# Mutating a minibinder against an antitoxin domain

Our target was an antitoxin Xre/MbcA/ParS-like toxin-binding domain-containing protein from Pseudomonadota.

Target sequence: MQKMNLEDRIALTRAVVGLLDSWGVGAAGQIALLALPAGTRPGAVRQFRQNTAFPESEQVMERIEHLIGIADALRTSYPRNAHMGNIWMNRTNHRFDDRTPLAAMLEDGLGGIIAVRTHLDCAYDWYISGSDGASR

Starting binder: DRRRFRRRALALFEELLERRRRGDGDFDADFAEVERRFLRNAGREGRREFRSALAIFRFLVRLGLDVDPFIERRFEDD

A model of the two together, with the target as the first chain:
């Protein structure tokens, strides 16, 4: 409980799983991105999606914060069309060695997650400073 | 000073909650304004910390979740 009640923890958990679902991340990928404890089964993701809170781990919370930061950066970059963020996550990108940003995160772990977040933060600053990328 | 940083951040988050309670205006525009205002005076490390906190705050607020436990955990006594 630690300051956030169980009901709110469950709602946060569901929202995070829903976010990762929207990016097309399967159960094993979600377990890896969230740094859930070793031995976590794919079936646990179904439980998290429905009515079970994530374990209270600083590592899991750090992962959640980064993933939310990525989601926030995507929504800020594509404010008119939230679906564009999902497309971006699944489109190959030269900045990630011609991998999708999602593949970079799954393969490179926390370093990949931070790299994606850093790229999005820089790209947003570029767009708001007068880029010609306003075709959205 | 981290205590001044925390007081400033808390004041801005409370301003955002009040604007939301009034129910008028563009919620995303309010967040962008607050972020810009805070970042004008922040150093590099403070900017990153604030942006991270704001992203989570915004996420919780949109879900209708209680932000106080998150704020207390993150900005209480370091």
């Amino acid at each position: 409980m630690q300051k956030m009640n169980l009901e709110d923890r469950i709602a946060l958990t569901r929202a995070v799983v829903g976010l990762l679902d929207s990016w097309g991340v399967g159960a094993a990928g979600q377990i890896a991105l969230l740094a859930l404890p070793a031995g976590t089964r794919p079936g646990a993701v179904r439980q998290f999606r429905q009515n079970t809170a994530f374990p209270e781990s600083e590592q899991v919370m750090e992962r959640i914060e980064h993933l939310i930061g990525i989601a926030d950066a995507l929504r800020t970059s594509y404010p008119r069309n939230a679906h564009m963020g999902n497309i971006w996550m699944n489109r190959t990108n030269h900045r990630f060695d011609d991998r999708t940003p999602l593949a970079a995160m799954l393969e490179d772990g926390l370093g990949g997650i931070i790299a994606v977040r850093t790229h999005l933060d820089c790209a947003y600053d570029w767009y708001i400073s007068g880029s010609d990328g306003a075709s959205r | 000073d981290r205590r001044r940083f925390r007081r400033r951040a808390l004041a801005l988050f409370e301003e955002l909650l009040e604007r939301r309670r009034r129910g008028d205006g563009d919620f995303d525009a309010d967040f962008a304004e607050v972020e810009r205002r805070f970042l004008r005076n922040a150093g590099r490390e403070g900017r990153r910390e604030f942006r991270s906190a704001l992203a989570i705050f915004r996420f919780l607020v949109r879900l209708g979740l209680d932000v106080d436990p998150f704020i207390e955990r993150r900005f209480e006594d370091d």

Every structure and every effect on binding here came from computation, not experiment.

## Step 1

With S52→N and R74→Y, the binder was predicted to hold the target less avidly. S52 had only brushed target R117, but R74 had formed a salt bridge with target E65, which tyrosine cannot replace. The variant could not be placed reliably, and we kept the parent sequence.

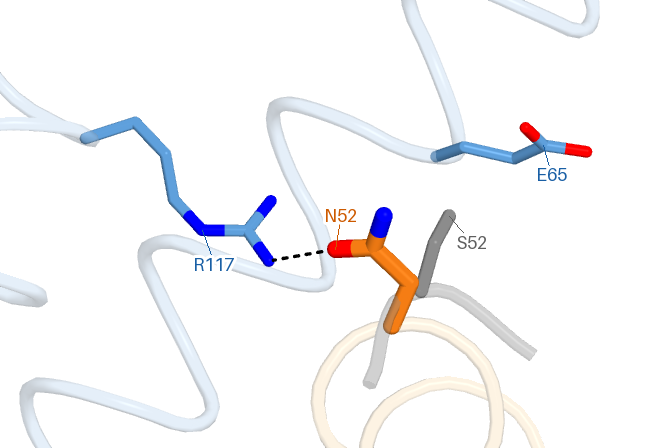
S52→N near target E65 and R117, with the old side chain gray, the new one orange and target residues blue. In every panel, a dashed line is a polar contact in that particular model; the discussion ignores those that don't recur across predictions.

## Step 2

Here was my read on F59→V and L63→R: probably a large loss in predicted affinity. On the binder's third helix, F59 had rested against target L12, A15 and I68, and L63 against A15. Shrinking one hydrophobic side chain and charging the other likely spoiled this greasy patch, though no dependable complex emerged.

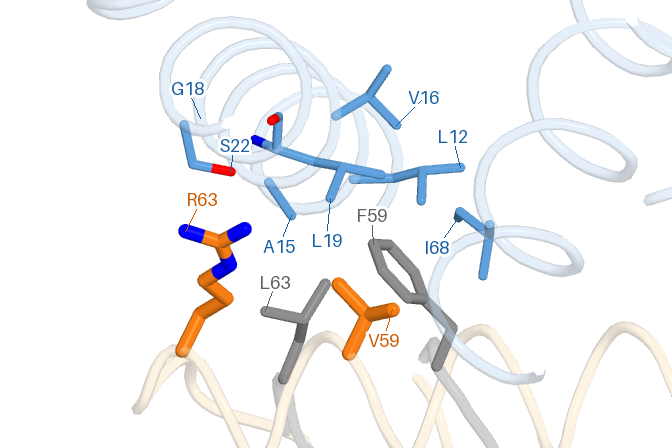
F59→V and L63→R with target L12, A15, V16, L19 and I68.

## Step 3

Under F13→L, A29→D, R62→D and E72→R, predicted binding was roughly preserved. Replacing R62 removed a positive charge beside target R75, but also its packing there. Binder F59 reached target V16, while binder R58 lost its salt bridge to target D72. Perhaps these effects cancelled; the parent sequence stayed.

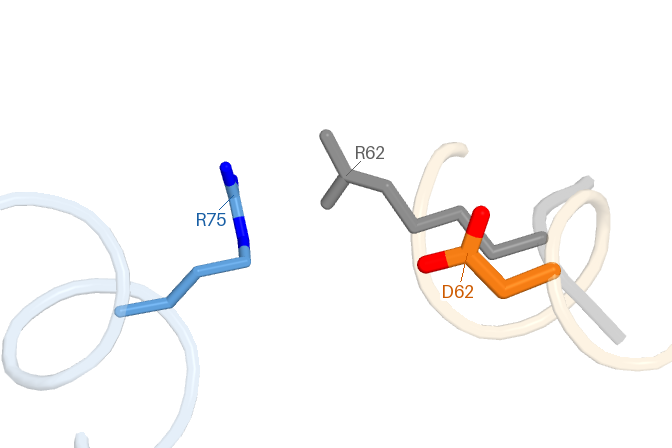
R62→D beside target R75.

## Step 4

The variant with P69→A and R74→Y seemingly had lower modelled affinity than the parent sequence. On the fourth helix, P69 had leaned on target K3 and M4, and R74 had paired with target E65. Neither replacement held a contact, and the binder shifted, suggesting that this helix helped position it.

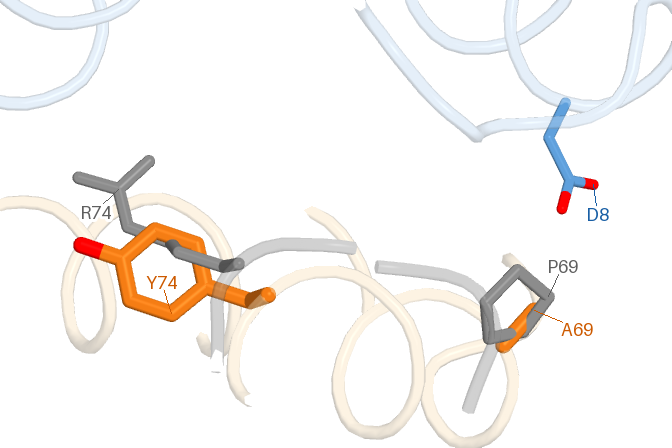
P69→A and R74→Y near target D8, with the old binder laid onto the new pose.

## Step 5

Next came L60→F and L65→W: a steep predicted regression from the parent sequence. L60 had grazed target L12, while L65, in a binder loop, had nestled against target D8, A11 and L12. Tryptophan may have been too bulky there, but without a trustworthy structure this remained a guess.

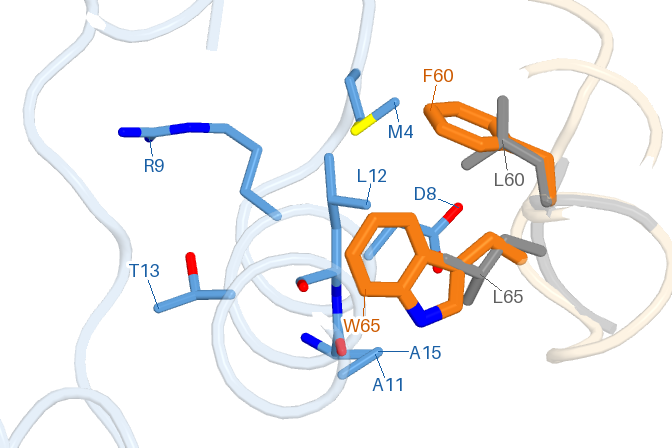
L65→W and L60→F around target M4, D8, A11 and L12, with the variant laid onto the earlier pose.

## Step 6

With R51→H, F59→I, R62→Q and L63→I, the binder was expected to bind far less avidly. R51 had made a salt bridge with target D121, which the shorter, mostly neutral histidine would struggle to keep. The ring at 59 was gone again too. The binding arrangement became uncertain, and I could not separate the causes.

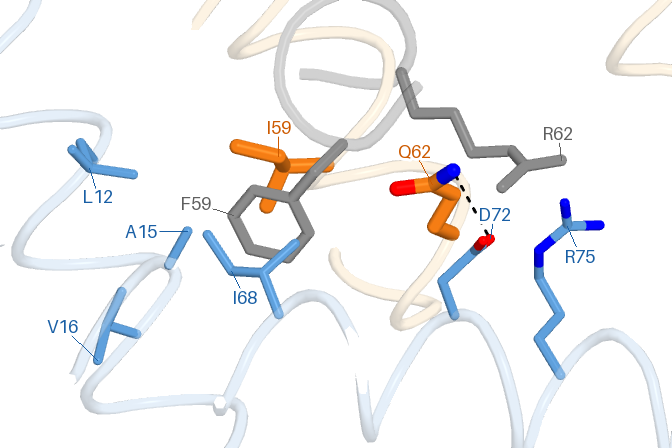
F59→I and R62→Q among target L12, A15, V16, I68, D72 and R75.

## Step 7

My read on R58→H, R62→M, P69→L and R74→N was a probable drop in computed affinity. H58 lay against target R75, but the salt bridges from R58 to target D72 and from R74 to target E65 disappeared. The other replacements held no lasting contacts, and the binder moved, pulling its L65 off target L12.

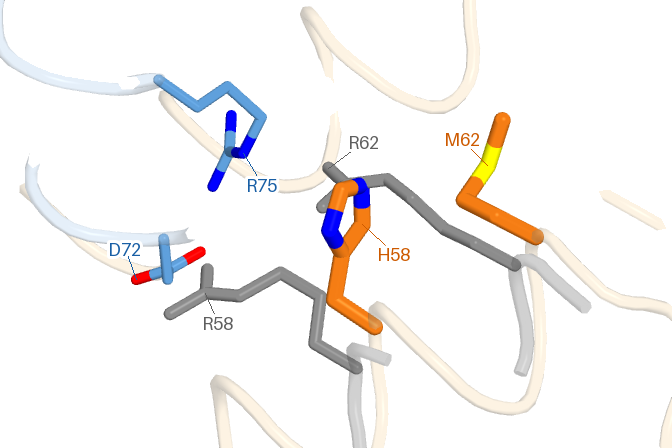
R58→H and R62→M near target D72 and R75.

## Step 8

Binding under R51→H, A55→D, I56→F and R74→Y was severely impaired in the prediction. A55 had sat against target D72, and I56 against target E65. Putting aspartate beside aspartate while removing the arginines that paired with target D121 and E65 plausibly mismatched an acidic surface. No convincing complex was found.

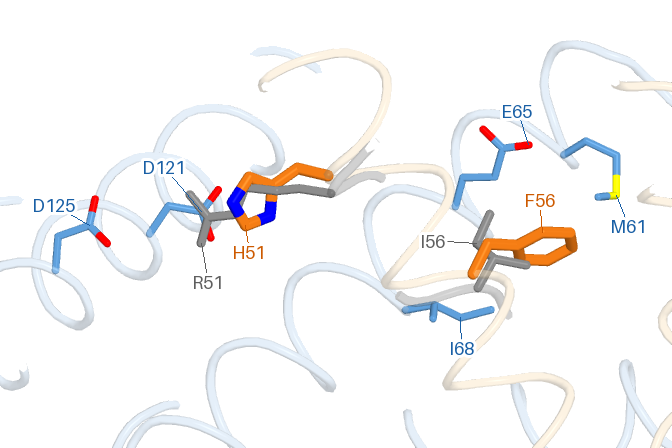
I56→F and R51→H near target E65, I68 and D121, with the variant laid onto the earlier pose.

## Step 9

The D28→A and R62→D variant seemingly matched the parent sequence in predicted affinity. D62 turned a like-charge encounter with target R75 into a salt bridge, while A28 gave up a faint touch on that same arginine. An attractive new charge pair brought no net gain, so we kept the parent sequence.

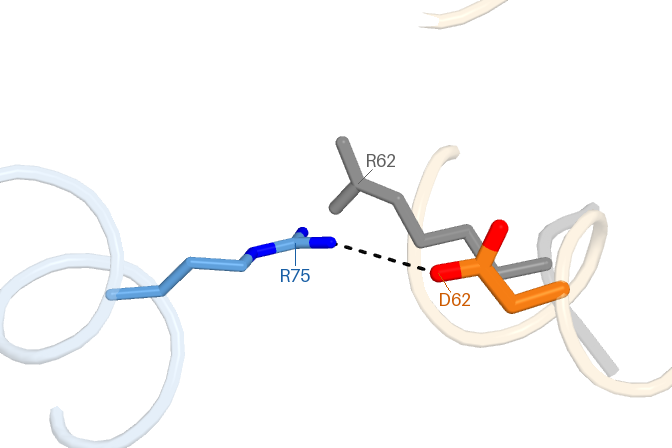
R62→D with target R75.

## Step 10

For F31→A and L65→I, the prediction was an improvement, and this became the parent sequence. I65 kept leucine's contacts with target D8, A11 and L12, position 31 had no stable contact either way, and binder R51 actually lost target D121. Isoleucine may have fitted more snugly, but the contacts did not explain the gain.

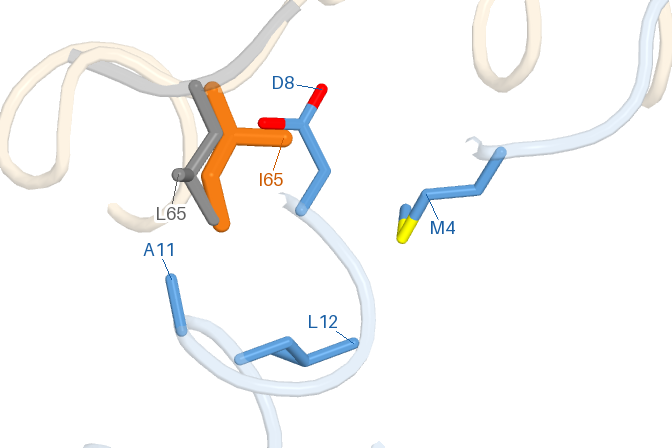
L65→I against target M4, D8, A11 and L12.

## Step 11

With I65→W and P69→N, the modelled binder held the target much less avidly and had no well-defined position. I65 had covered target D8, A11 and L12, and P69 target Q2, K3 and M4. Tryptophan at 65 had again accompanied a large loss, hinting at limited room, although it was never tested alone.

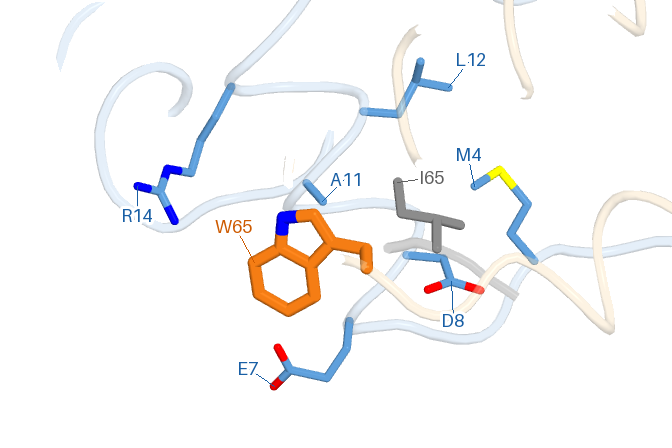
I65→W among target M4, D8, A11 and L12.

## Step 12

Here was my reading of I56→N, I65→K, D68→Q and R74→K: probably a major loss in predicted affinity. D68 had scarcely reached target Q2, and lysine preserved the charge at 74. I therefore suspected the two isoleucines, whose packing against target E65 and the D8, A11 and L12 patch was entrusted to polar side chains. No reliable structure could confirm it.

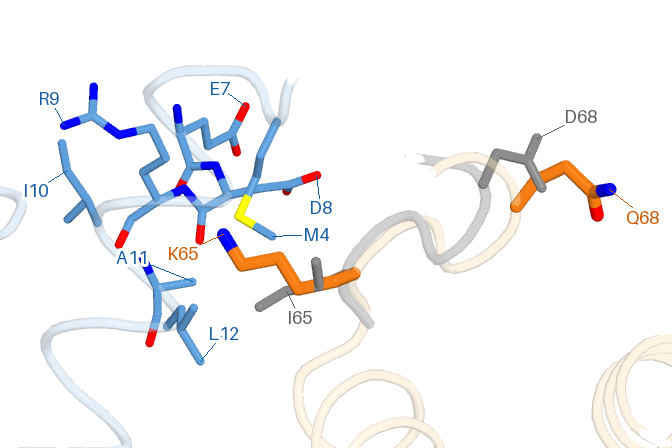
I65→K and D68→Q near target M4, D8, A11 and L12, with the variant laid onto the earlier pose.

## Step 13

Under E35→R, L60→Y, L63→A and E72→R, predicted binding was improved, and we carried all four forward. On the second helix, E35 had merely skimmed target Y124. R35 packed against it, formed a salt bridge with target D72 and hydrogen-bonded to target T76. Y60 settled against target M4 and L12, and binder R51 regained target D121.

These gains apparently outweighed A63's looser contact with target A15 and the lost hydrogen bond from binder position 72 to the backbone of target Q2.

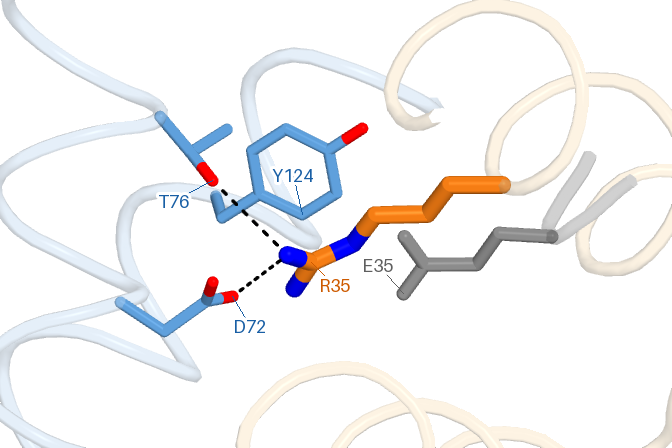
E35→R with target D72, T76 and Y124.

## Step 14

The R3→E and D30→N variant seemingly had higher computed affinity than the parent sequence, and replaced it. Neither position held onto the target before or after, so contacts offered no explanation. An indirect effect through the binder's charge or fold was possible.

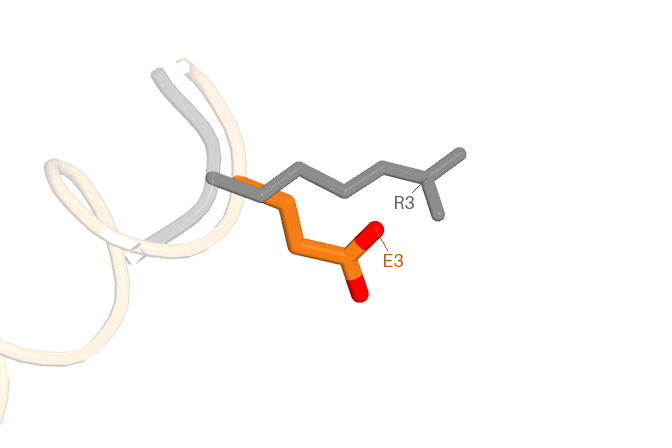
R3→E, with no target residue close enough to be drawn.

## Step 15

For A29→D, A32→R, G46→A and E76→I, the prediction was an advance on the parent sequence, and all were kept. D29 formed a salt bridge with R80 in a target loop, and R32 lay against target T76, where neither alanine had engaged. Binder positions 46 and 76 remained uninvolved.

D29 had found no partner in step 3, so its contribution may have depended on the surrounding mutations.

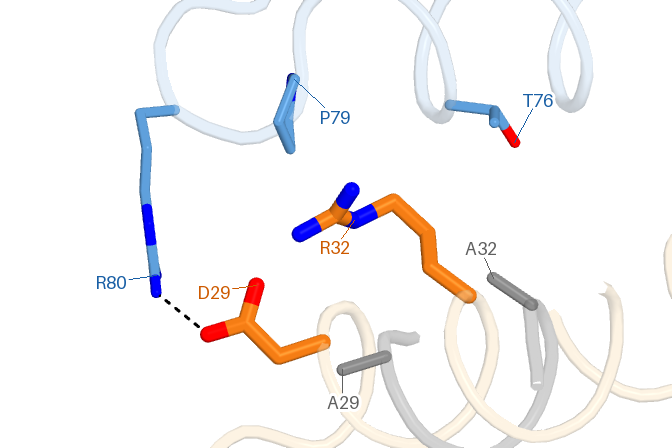
A32→R and A29→D beside target T76, P79 and R80.

## Step 16

With R35→K, R47→F, R48→V and F59→M, the binder was predicted to bind much less avidly, and the parent sequence stood. K35 only grazed target D72 and T76, suggesting that charge could not substitute for arginine's reach and hydrogen bonding. M59 kept target I68 but lost L12, A15 and V16. F47 picked up target D125, apparently too little to compensate, and position 48 stayed out of contact.

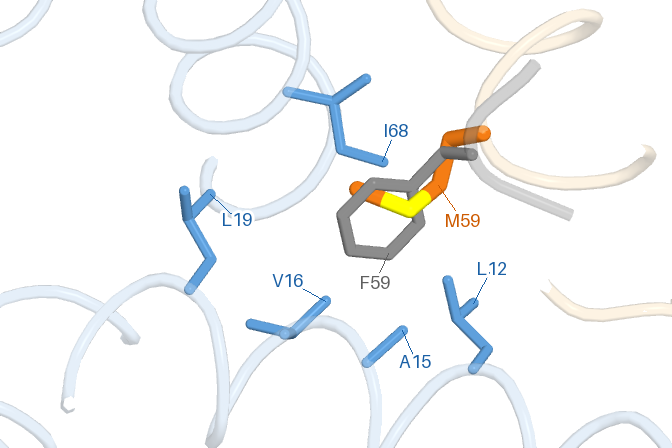
F59→M among target L12, A15, V16, L19 and I68.

## What the target wanted

The best design came from step 15, with far stronger predicted binding than the start and a confidently modelled interface.

Final binder: DRERFRRRALALFEELLERRRRGDGDFDDNAREVRRRFLRNAGREARREFRSALAIFRFYVRAGIDVDPFIRRRFIDD

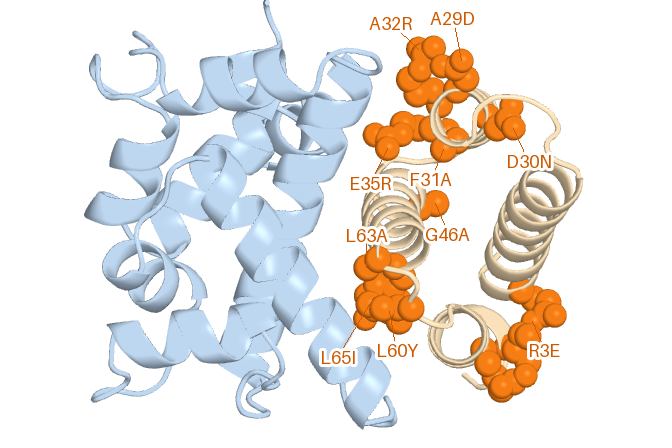
The final complex, with the target pale blue, the binder pale orange and side chains that differ from the start as orange spheres.

The predictions favored a hydrophobic center on the binder: aromatic F59 against target L12, A15, V16 and I68, Y60 against M4 and L12, and a compact aliphatic residue at 65 against M4, D8, A11 and L12. Alongside, binder A55 and I56 packed against target D72 and E65.

Around that center, they favored complementary charges. Binder arginines at 35 and 58 engaged target D72 and T76, R32 rested on T76, and R51 paired with D121. Binder aspartates at 28 and 29 met target R75 and R80. Position 62 tolerated either charge.

The predictions disfavored variants that lost the ring at 59, put tryptophan or lysine at 65, swapped R35 for lysine, or replaced R51, P69 or R74, although the last two were not steady contacts in the final complex. Because mutations always came in groups, each of these preferences remained an inference.